The target is a DUF6957 domain-containing protein from Pseudomonas.

Target sequence: MELLRIAEMTSLTGEPTAGATTSSAQAIEEKLSRTTKPHCIVLAWVVVDVQGADHLVPTGSHLLPIVMYSHHVVSHSSGQLAQGETVLTGFATYYDPRGIFETADAIYILLHHGFRKTAHIDTVRAAR

Starting binder: SEEELEILAIEARFRFMSRLIKAIGKEKAKEGVKHFTFEIGALYGSVDIDVNKEMSDEEIDRKVDEKIEEMIRRAKAQ

Computed backbone of the complex, before any changes:
């Protein structure tokens, strides 16, 4: 368990950041339920700006140097993650400040509010 | 409700802190963690938990539960 690295990445402090409301998250989920890409509603989340990731996020790629960690999965559309599980994502392909955080594998609906923080890529890799 | 989401978020974050404190107490007790700062929704505050190597997991859980109840009371007093 890489708890110390998760703690370093997610720290107890950060910038408060708004996500989706209950009603907007429900609307987003309804639209996504008509598609095949998995979606996941998460609570108690942190969006992490990743420093030192240039080698992994090449110029001109569709990847953004941000990841997301959640202390509490609310639901996962295909059941890959159970309620109450934690998740650390790969790099985003899209991030909407209204609460949509997309990776290659899934779309995460960031419910309620969370935090925005910065961490170095070495910390993010070690937290896995 | 938004209140229910706030409570769940507080609990989830503090449960992580409980796991961290237990791990530190068992692995690096001599380097104890004295201060944790929790940012809970629209409320900011610091919550301090002192840990030594002789605390059981149950004692750590009790201290964390007290802090969770304190934070929930503070959130509701808004």
């Amino acid at each position: 368990m890489e708890l110390l690295r998760i703690a370093e990445m997610t720290s107890l402090t950060g910038e408060p950041t708004a996500g989706a409301t209950t009603s907007s998250a429900q609307a987003i989920e309804e639209k996504l339920s008509r598609t095949t890409k998995p979606h996941c509603i998460v609570l108690a989340w942190v969006v992490v700006d990743v420093q030192g990731a240039d080698h992994l996020v090449p110029t001109g790629s569709h990847l953004l140097p941000i990841v997301m960690y959640s202390h509490h999965v609310v639901s996962h559309s295909s059941g890959q993650l159970a309620q109450g599980e934690t998740v650390l994502t790969g790099f985003a392909t899209y991030y909407d400040p209204r609460g949509i955080f997309e990776t290659a594998d899934a779309i995460y609906i960031l419910l309620h509010h969370g935090f925005r923080k910065t961490a170095h890529i070495d910390t993010v890799r070690a937290a896995r | 409700s938004e209140e229910e989401l706030e409570i769940l978020a507080i609990e989830a974050r503090f449960r992580f802190m409980s796991r961290l404190i237990k791990a530190i107490g068992k692995e690096k007790a001599k380097e104890g963690v004295k201060h944790f700062t929790f940012e809970i929704g629209a409320l900011y505050g610091s919550v301090d938990i002192d840990v030594n190597k002789e605390m059981s997991d149950e004692e750590i859980d009790r201290k964390v539960d007290e802090k969770i109840e304190e934070m929930i009371r503070r959130a509701k007093a808004q």

Nothing here is measured; structures and outcomes alike are computed predictions.

Do Glu2Gln, Met17Phe and Glu39Ser make the binder more or less effective at binding the target? Far less effective, by prediction. In the starting binder, Glu2 on the first helix hydrogen-bonds to target Thr22 and His112. Met17, further along that helix, grazes target Leu12, and Glu39 on the first strand rests against target Phe115. The variant cannot be placed reliably on the target, so its contacts offer no explanation. The starting binder remains the template, the best design so far, on which each round builds.

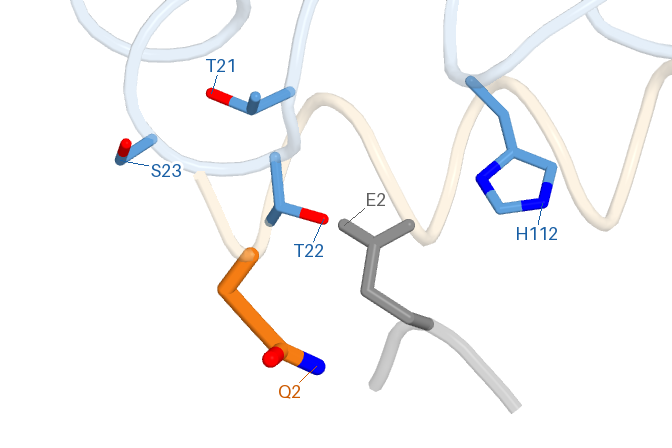
Glu2Gln is overlaid on the template's pose near target Thr22 and His112, with the old side chain gray, the new one orange and target residues blue. These views use one predicted model apiece and draw its polar contacts as dashes; the description keeps to bonds found in a majority of the models.

Is binding better after Arg13Tyr, Phe16Leu and Glu39Phe, or not? It is predicted to be much worse. On the template's first helix, Arg13 lies against target Ala44 and Phe115 and hydrogen-bonds to the backbone of target Trp45, while Phe16 nestles among target Leu3, Ile6, Ala7 and His71. These edits remove charges at binder positions 13 and 39 and the ring at 16. No dependable pose emerges, and the blame cannot be divided among them.

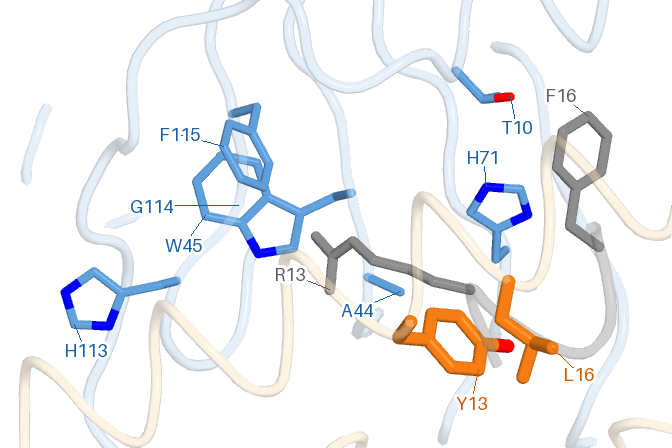
Arg13Tyr and Phe16Leu are shown with target Ala44, Trp45, His71 and Phe115.

Does the variant with Thr37Met and Glu39Leu bind more tightly than the template? No; predicted binding is far weaker. Both edits put greasy side chains in place of polar ones on the binder's first strand, where Thr37 brushes target Leu12 and Glu39 meets target Phe115. Those hydrophobic neighbours might seem to invite such a change, yet the variant finds no convincing position on the target.

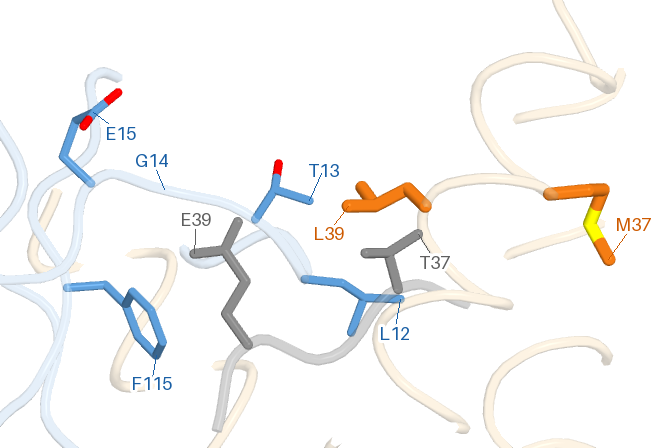
Thr37Met and Glu39Leu are overlaid on the template's pose near target Leu12, Thr13 and Phe115.

Where does the variant with Glu2Tyr, Leu5Tyr and Phe36Trp land relative to the template? Far below it in predicted binding. Binder Leu5, on the first helix, fits against target Leu43, Leu111 and His112, whereas binder Phe36 on the first strand has no lasting contact. Tyrosine may be too bulky for the space Leu5 fills, but with simultaneous edits and an uncertain pose, that is only a guess.

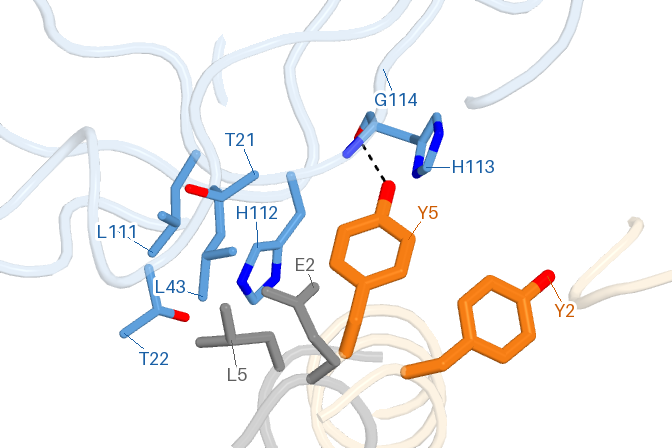
Leu5Tyr and Glu2Tyr appear with target Thr22, Leu43, Leu111 and His112.

Is the effect of Glu2Leu, Arg13Met and Gly41Pro on affinity positive, negative, or null? Strongly negative, as computed. The new side chains at binder positions 2 and 13 cannot reproduce the old hydrogen bonds. Binder Gly41 only skims target His113, but it sits in a strand, which proline tends to disrupt. Any of these could matter, and there is no trustworthy pose to tell them apart.

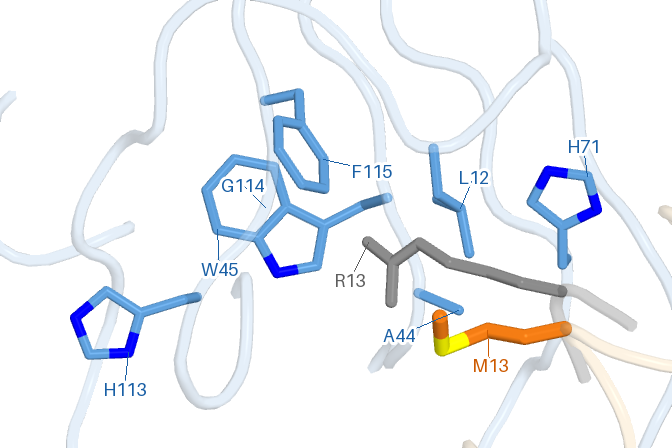
Arg13Met is shown with target Ala44, Trp45 and Phe115.

Do Ala9Leu and Arg13Leu render the binder more or less effective? Much less effective, the prediction says. Binder Ala9 tucks its methyl group against target Leu43 and Ala44, one helical turn from binder Arg13. Leucine demands more room at position 9 and cannot supply the hydrogen bond at 13. The variant's placement is unresolved, so neither explanation can be confirmed.

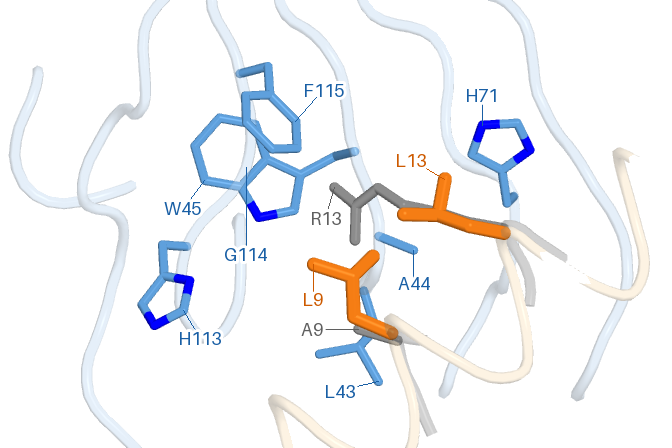
Arg13Leu and Ala9Leu are overlaid on the template's pose beside target Leu43, Ala44 and Trp45.

Is binding better after Met17Trp alone, or not? It is computed to be far worse. Binder Met17 makes only glancing contact with target Leu12, yet with tryptophan there the complex has no reliable arrangement. Phenylalanine here was also part of a losing variant, which suggests that this spot on the helix accommodates large rings poorly.

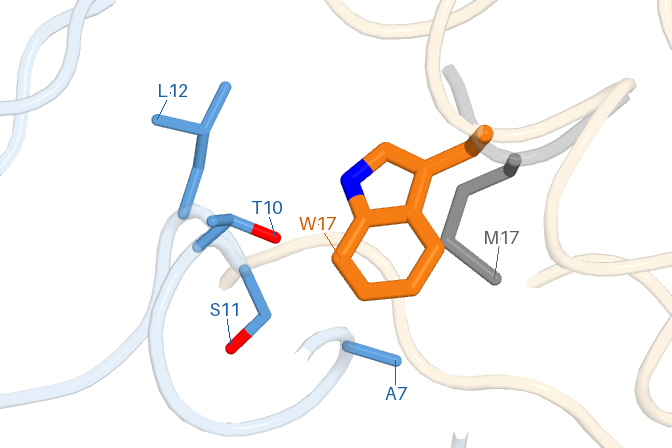
Met17Trp appears with target Ala7, Thr10, Ser11 and Leu12.

Does the Thr37Phe variant bind more tightly than the template? No; modelled binding is weaker. Binder Thr37 lightly touches target Leu12, and the phenylalanine variant has no clear pose. Threonine's branched side chain suits a strand, so losing it may cost something both here and in the earlier methionine variant. The template is still the starting binder.

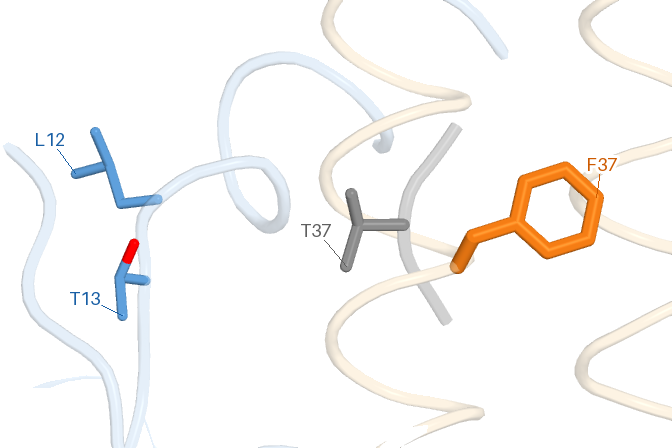
Thr37Phe is shown with target Leu12 and Thr13.

Where does the variant with Arg13Tyr and Phe16Asp land relative to the template? Above it in predicted binding, and both edits carry forward. The binder shifts on the target. Where Arg13 reached target Ala44, Trp45 and Phe115, Tyr13 lies against target Ser11, Leu12 and His71 and hydrogen-bonds to the Leu12 backbone. Binder Asp16 gives up phenylalanine's contacts with the target helix but stays against target His71, now with a hydrogen bond, a natural pairing for carboxylate and histidine.

Elsewhere, binder Met17, Ile24 and Phe38 gain contacts with target His71, Leu3 and Ala7, respectively. Binder Glu2 loses its hydrogen bond to target Thr22, and binder Ala12 and Arg19 leave target His71 and Leu3. Arg13Tyr also appeared in a losing round, so its value seems to depend on the accompanying edits.

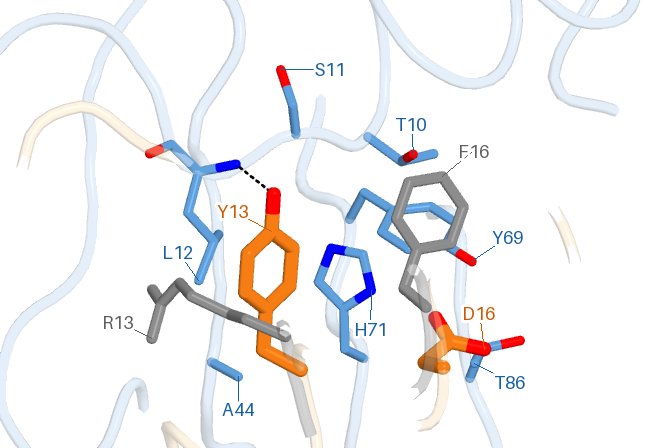
Arg13Tyr and Phe16Asp are shown with target Ser11, Leu12, Tyr69 and His71.

Is the effect of Glu6Asp, Leu20Ile and Ala75Val on affinity positive, negative, or null? Positive, by prediction, so all three join the template. On the binder's first helix, the shorter Asp6 keeps the hydrogen bond to target His112 and also settles against that residue. Binder Ile20 retains leucine's contacts with target Ile6 and Ala7 and adds Leu3, plausibly fitting this hydrophobic helix face better. Position 75, on the binder's second helix, has no stable contact before or after.

Binder Ala9 also gains contact with target Ala44, while binder Glu39 leaves target Thr13 and binder Ala42 loses a backbone hydrogen bond to target Leu12. No single edit can claim the net gain.

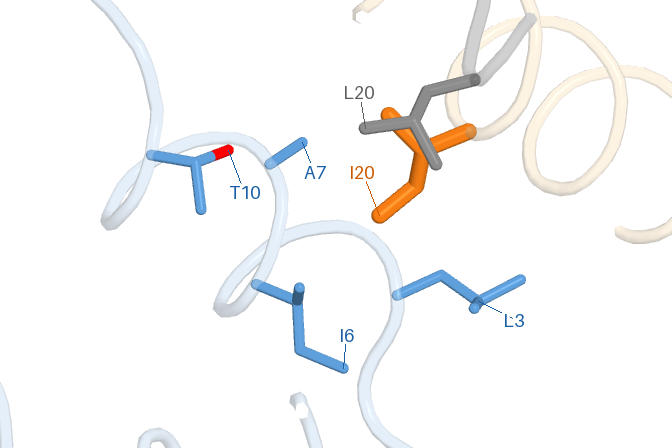
Leu20Ile appears with target Leu3, Ile6, Ala7 and Thr10.

Do Asp6Ala, Leu8Ile and Phe38Tyr leave the binder more or less effective? Far less effective, as modelled. Binder Ala6 cannot keep aspartate's hydrogen bond and hardly reaches target His112. On the binder's strand, Phe38 lay against target Leu4 and Ala7, but the more polar Tyr38 only grazes Ala7. Binder Ile8 keeps target Leu43 and adds His72. The pose shifts, and binder Tyr13 loses its contact with target Ser11 and its hydrogen bond to Leu12. Together, these losses probably outweigh the added contact.

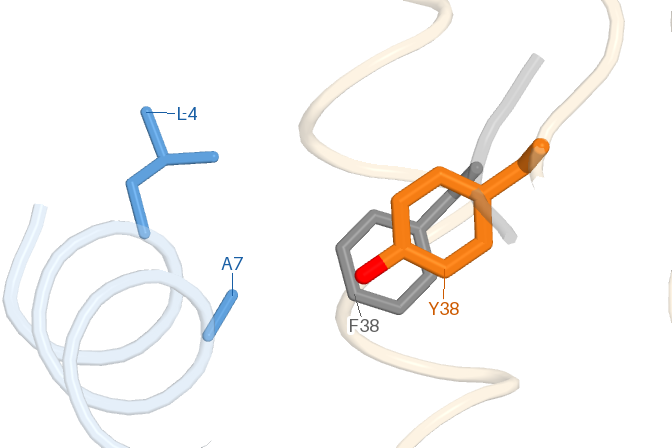
Phe38Tyr is shown with target Leu4 and Ala7.

Is binding better after Ala12Met, Met17Arg and Ile24Phe, or not? It is expected to be much worse. Along the template's first helix, Ala12 touches target His72, Met17 meets target Ala7 and His71, and Ile24 covers target Leu3 and Leu4. Each replacement is larger, and arginine adds a charge. Crowding is a reasonable suspicion, though the variant yields no credible pose in which to check it.

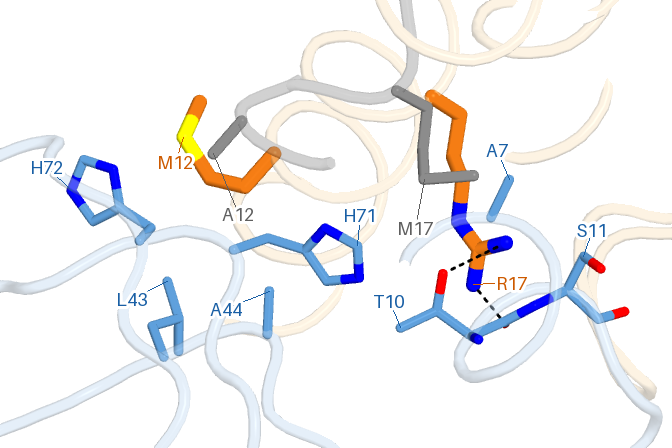
Met17Arg and Ala12Met appear with target Ala7, Ser11, His71 and His72.

Does the Met17Leu variant bind more tightly than the template? No; predicted binding is weaker. Methionine reached target Ala7 and His71, while leucine holds no steady contact. Binder Tyr13 also loses its hydrogen bond to target Leu12, and binder Ile20 parts from target Leu3 and Ile6. Given the earlier aromatic and charged replacements, methionine's slender, flexible, uncharged chain seems especially suited here.

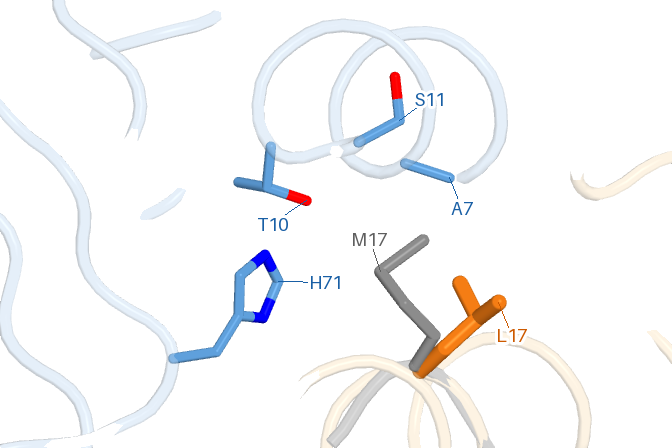
Met17Leu is shown with target Ala7, Thr10, Ser11 and His71.

Where does the Ile40Leu variant land relative to the template? Above it in computed binding, and the edit is kept. On the binder's first strand, Ile40 had no persistent contact, and Leu40 just brushes target Leu12 and Thr13. Such faint contact does not really explain the gain.

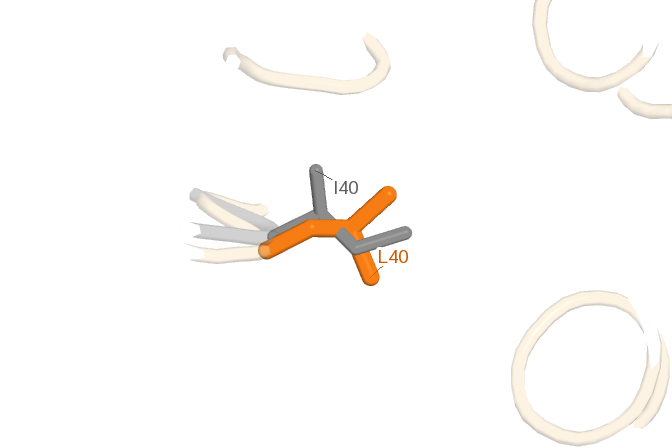
Ile40Leu is shown with no target residue close enough to be drawn.

Is the effect of Ala9Val, Phe38Val and Glu39Asp on affinity positive, negative, or null? Positive in the prediction, and this variant becomes the template. Binder Val9 touches target Leu43 as well as the Ala44 that alanine reached, suggesting room for a modestly larger hydrophobic group. On the binder's strand, Val38 keeps only a trace of phenylalanine's contact with target Leu4 and Ala7, and Asp39 skims target Ser11 and Thr13, where glutamate had no steady partner.

Binder Leu5 and Tyr44 gain contacts with target Leu43 and Leu12, respectively, although binder Asp6 no longer presses against target His112. The credit belongs to the edits as a group.

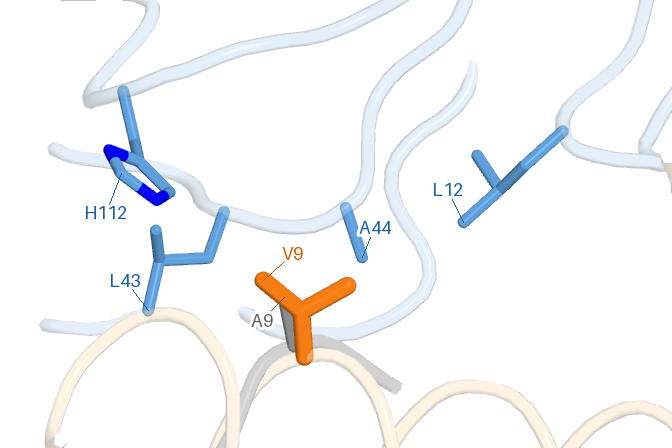
Ala9Val appears with target Leu12, Leu43, Ala44 and His112.

Does Glu2Leu render the binder more or less effective? Far less effective, according to the prediction. By now binder Glu2 only grazes target His112 and His113, and leucine makes no lasting contact. Further along, binder Asp6 loses its hydrogen bond to target His112, and binder Leu8 comes away from target Leu43. The glutamate may help position this end of the helix near the histidines, which would fit the losses in every earlier round that replaced it.

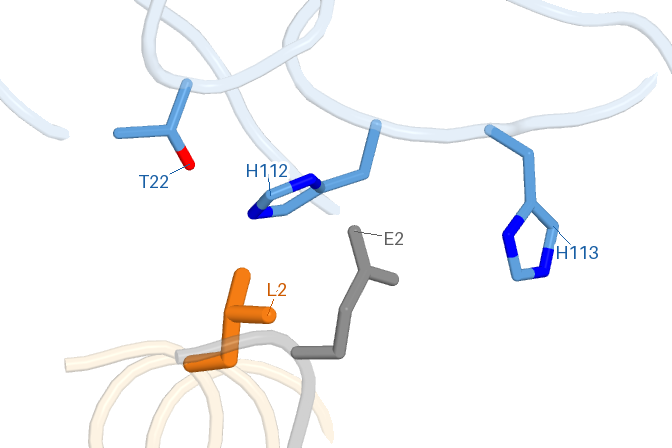
Glu2Leu is shown with target Thr22, His112 and His113.

Is binding better after Asp16Arg, or not? It is predicted to be worse. In the template, Asp16 hydrogen-bonds to target Tyr69 and His71 and rests against target His71 and Thr86. Arginine keeps the Thr86 contact but bonds to the His71 backbone instead. Binder Val9 and Asp39 pick up target His72 and Thr13, yet binder Leu5 and Asp6 lose their contact and hydrogen bond with target His112, and binder Leu8 leaves target Leu43. A long, positive side chain apparently suits this polar site less well than a short acid.

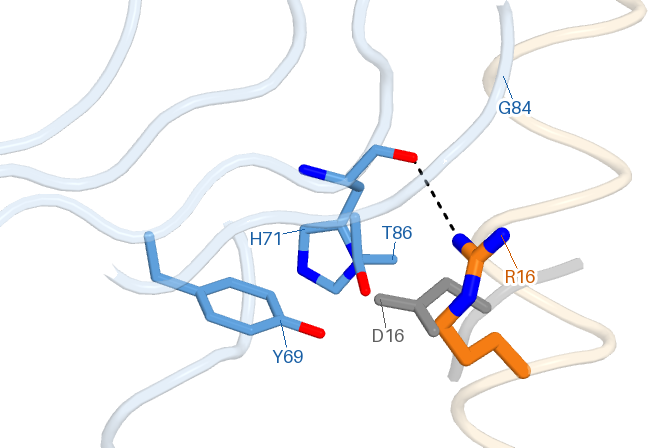
Asp16Arg appears with target Tyr69, His71, Gly84 and Thr86.

The best design overall carries Glu6Asp, Ala9Val, Arg13Tyr, Phe16Asp, Leu20Ile, Phe38Val, Glu39Asp, Ile40Leu and Ala75Val. It is predicted to bind far better than the starting binder, and its interface is modelled with confidence.

Final binder: SEEELDILVIEAYFRDMSRIIKAIGKEKAKEGVKHFTVDLGALYGSVDIDVNKEMSDEEIDRKVDEKIEEMIRRVKAQ

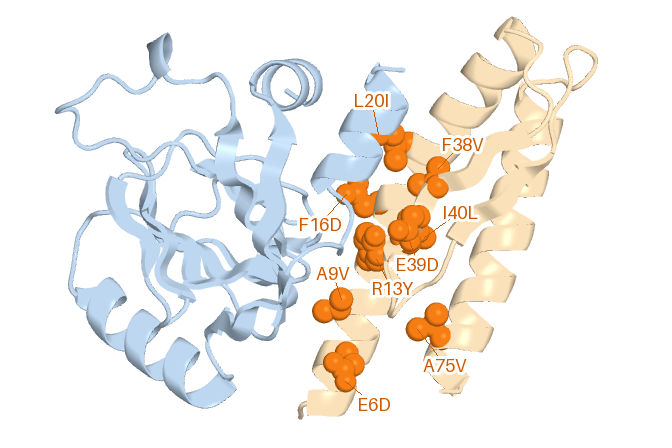
The whole final complex has the target in pale blue and the binder in pale orange, with side chains that differ from the start as orange spheres.

For this target, the predictions favor an interface carried by the binder's first helix, with a polar centre between hydrophobic patches. At the centre, they favor tyrosine at 13 to hydrogen-bond to the backbone of target Leu12, together with aspartate at 16 for target Tyr69 and His71. Methionine is preferred at 17, against target Ala7, Ser11 and His71.

On one side, binder Leu5, Leu8 and Val9 supply aliphatic side chains around target Leu43, and the small binder Ala12 meets target His72. Acids are favored at binder positions 2 and 6, near target His112. On the other side, binder Ile20 and Ile24 cover target Leu3, Leu4, Ile6 and Ala7. Binder Lys28 adds contact with target Leu4, as does the binder's loop residue Tyr44 with target Leu12. The first strand touches only lightly, and the favored design has modest side chains there: Val38, Asp39 and Leu40.

The clearest predicted penalties come from single edits to the binder: leucine at 2, arginine at 16, leucine or tryptophan at 17, and phenylalanine at 37. The combined edits also argue, less specifically, against adding several bulky side chains along the helix or giving up the hydrogen bond to target His112.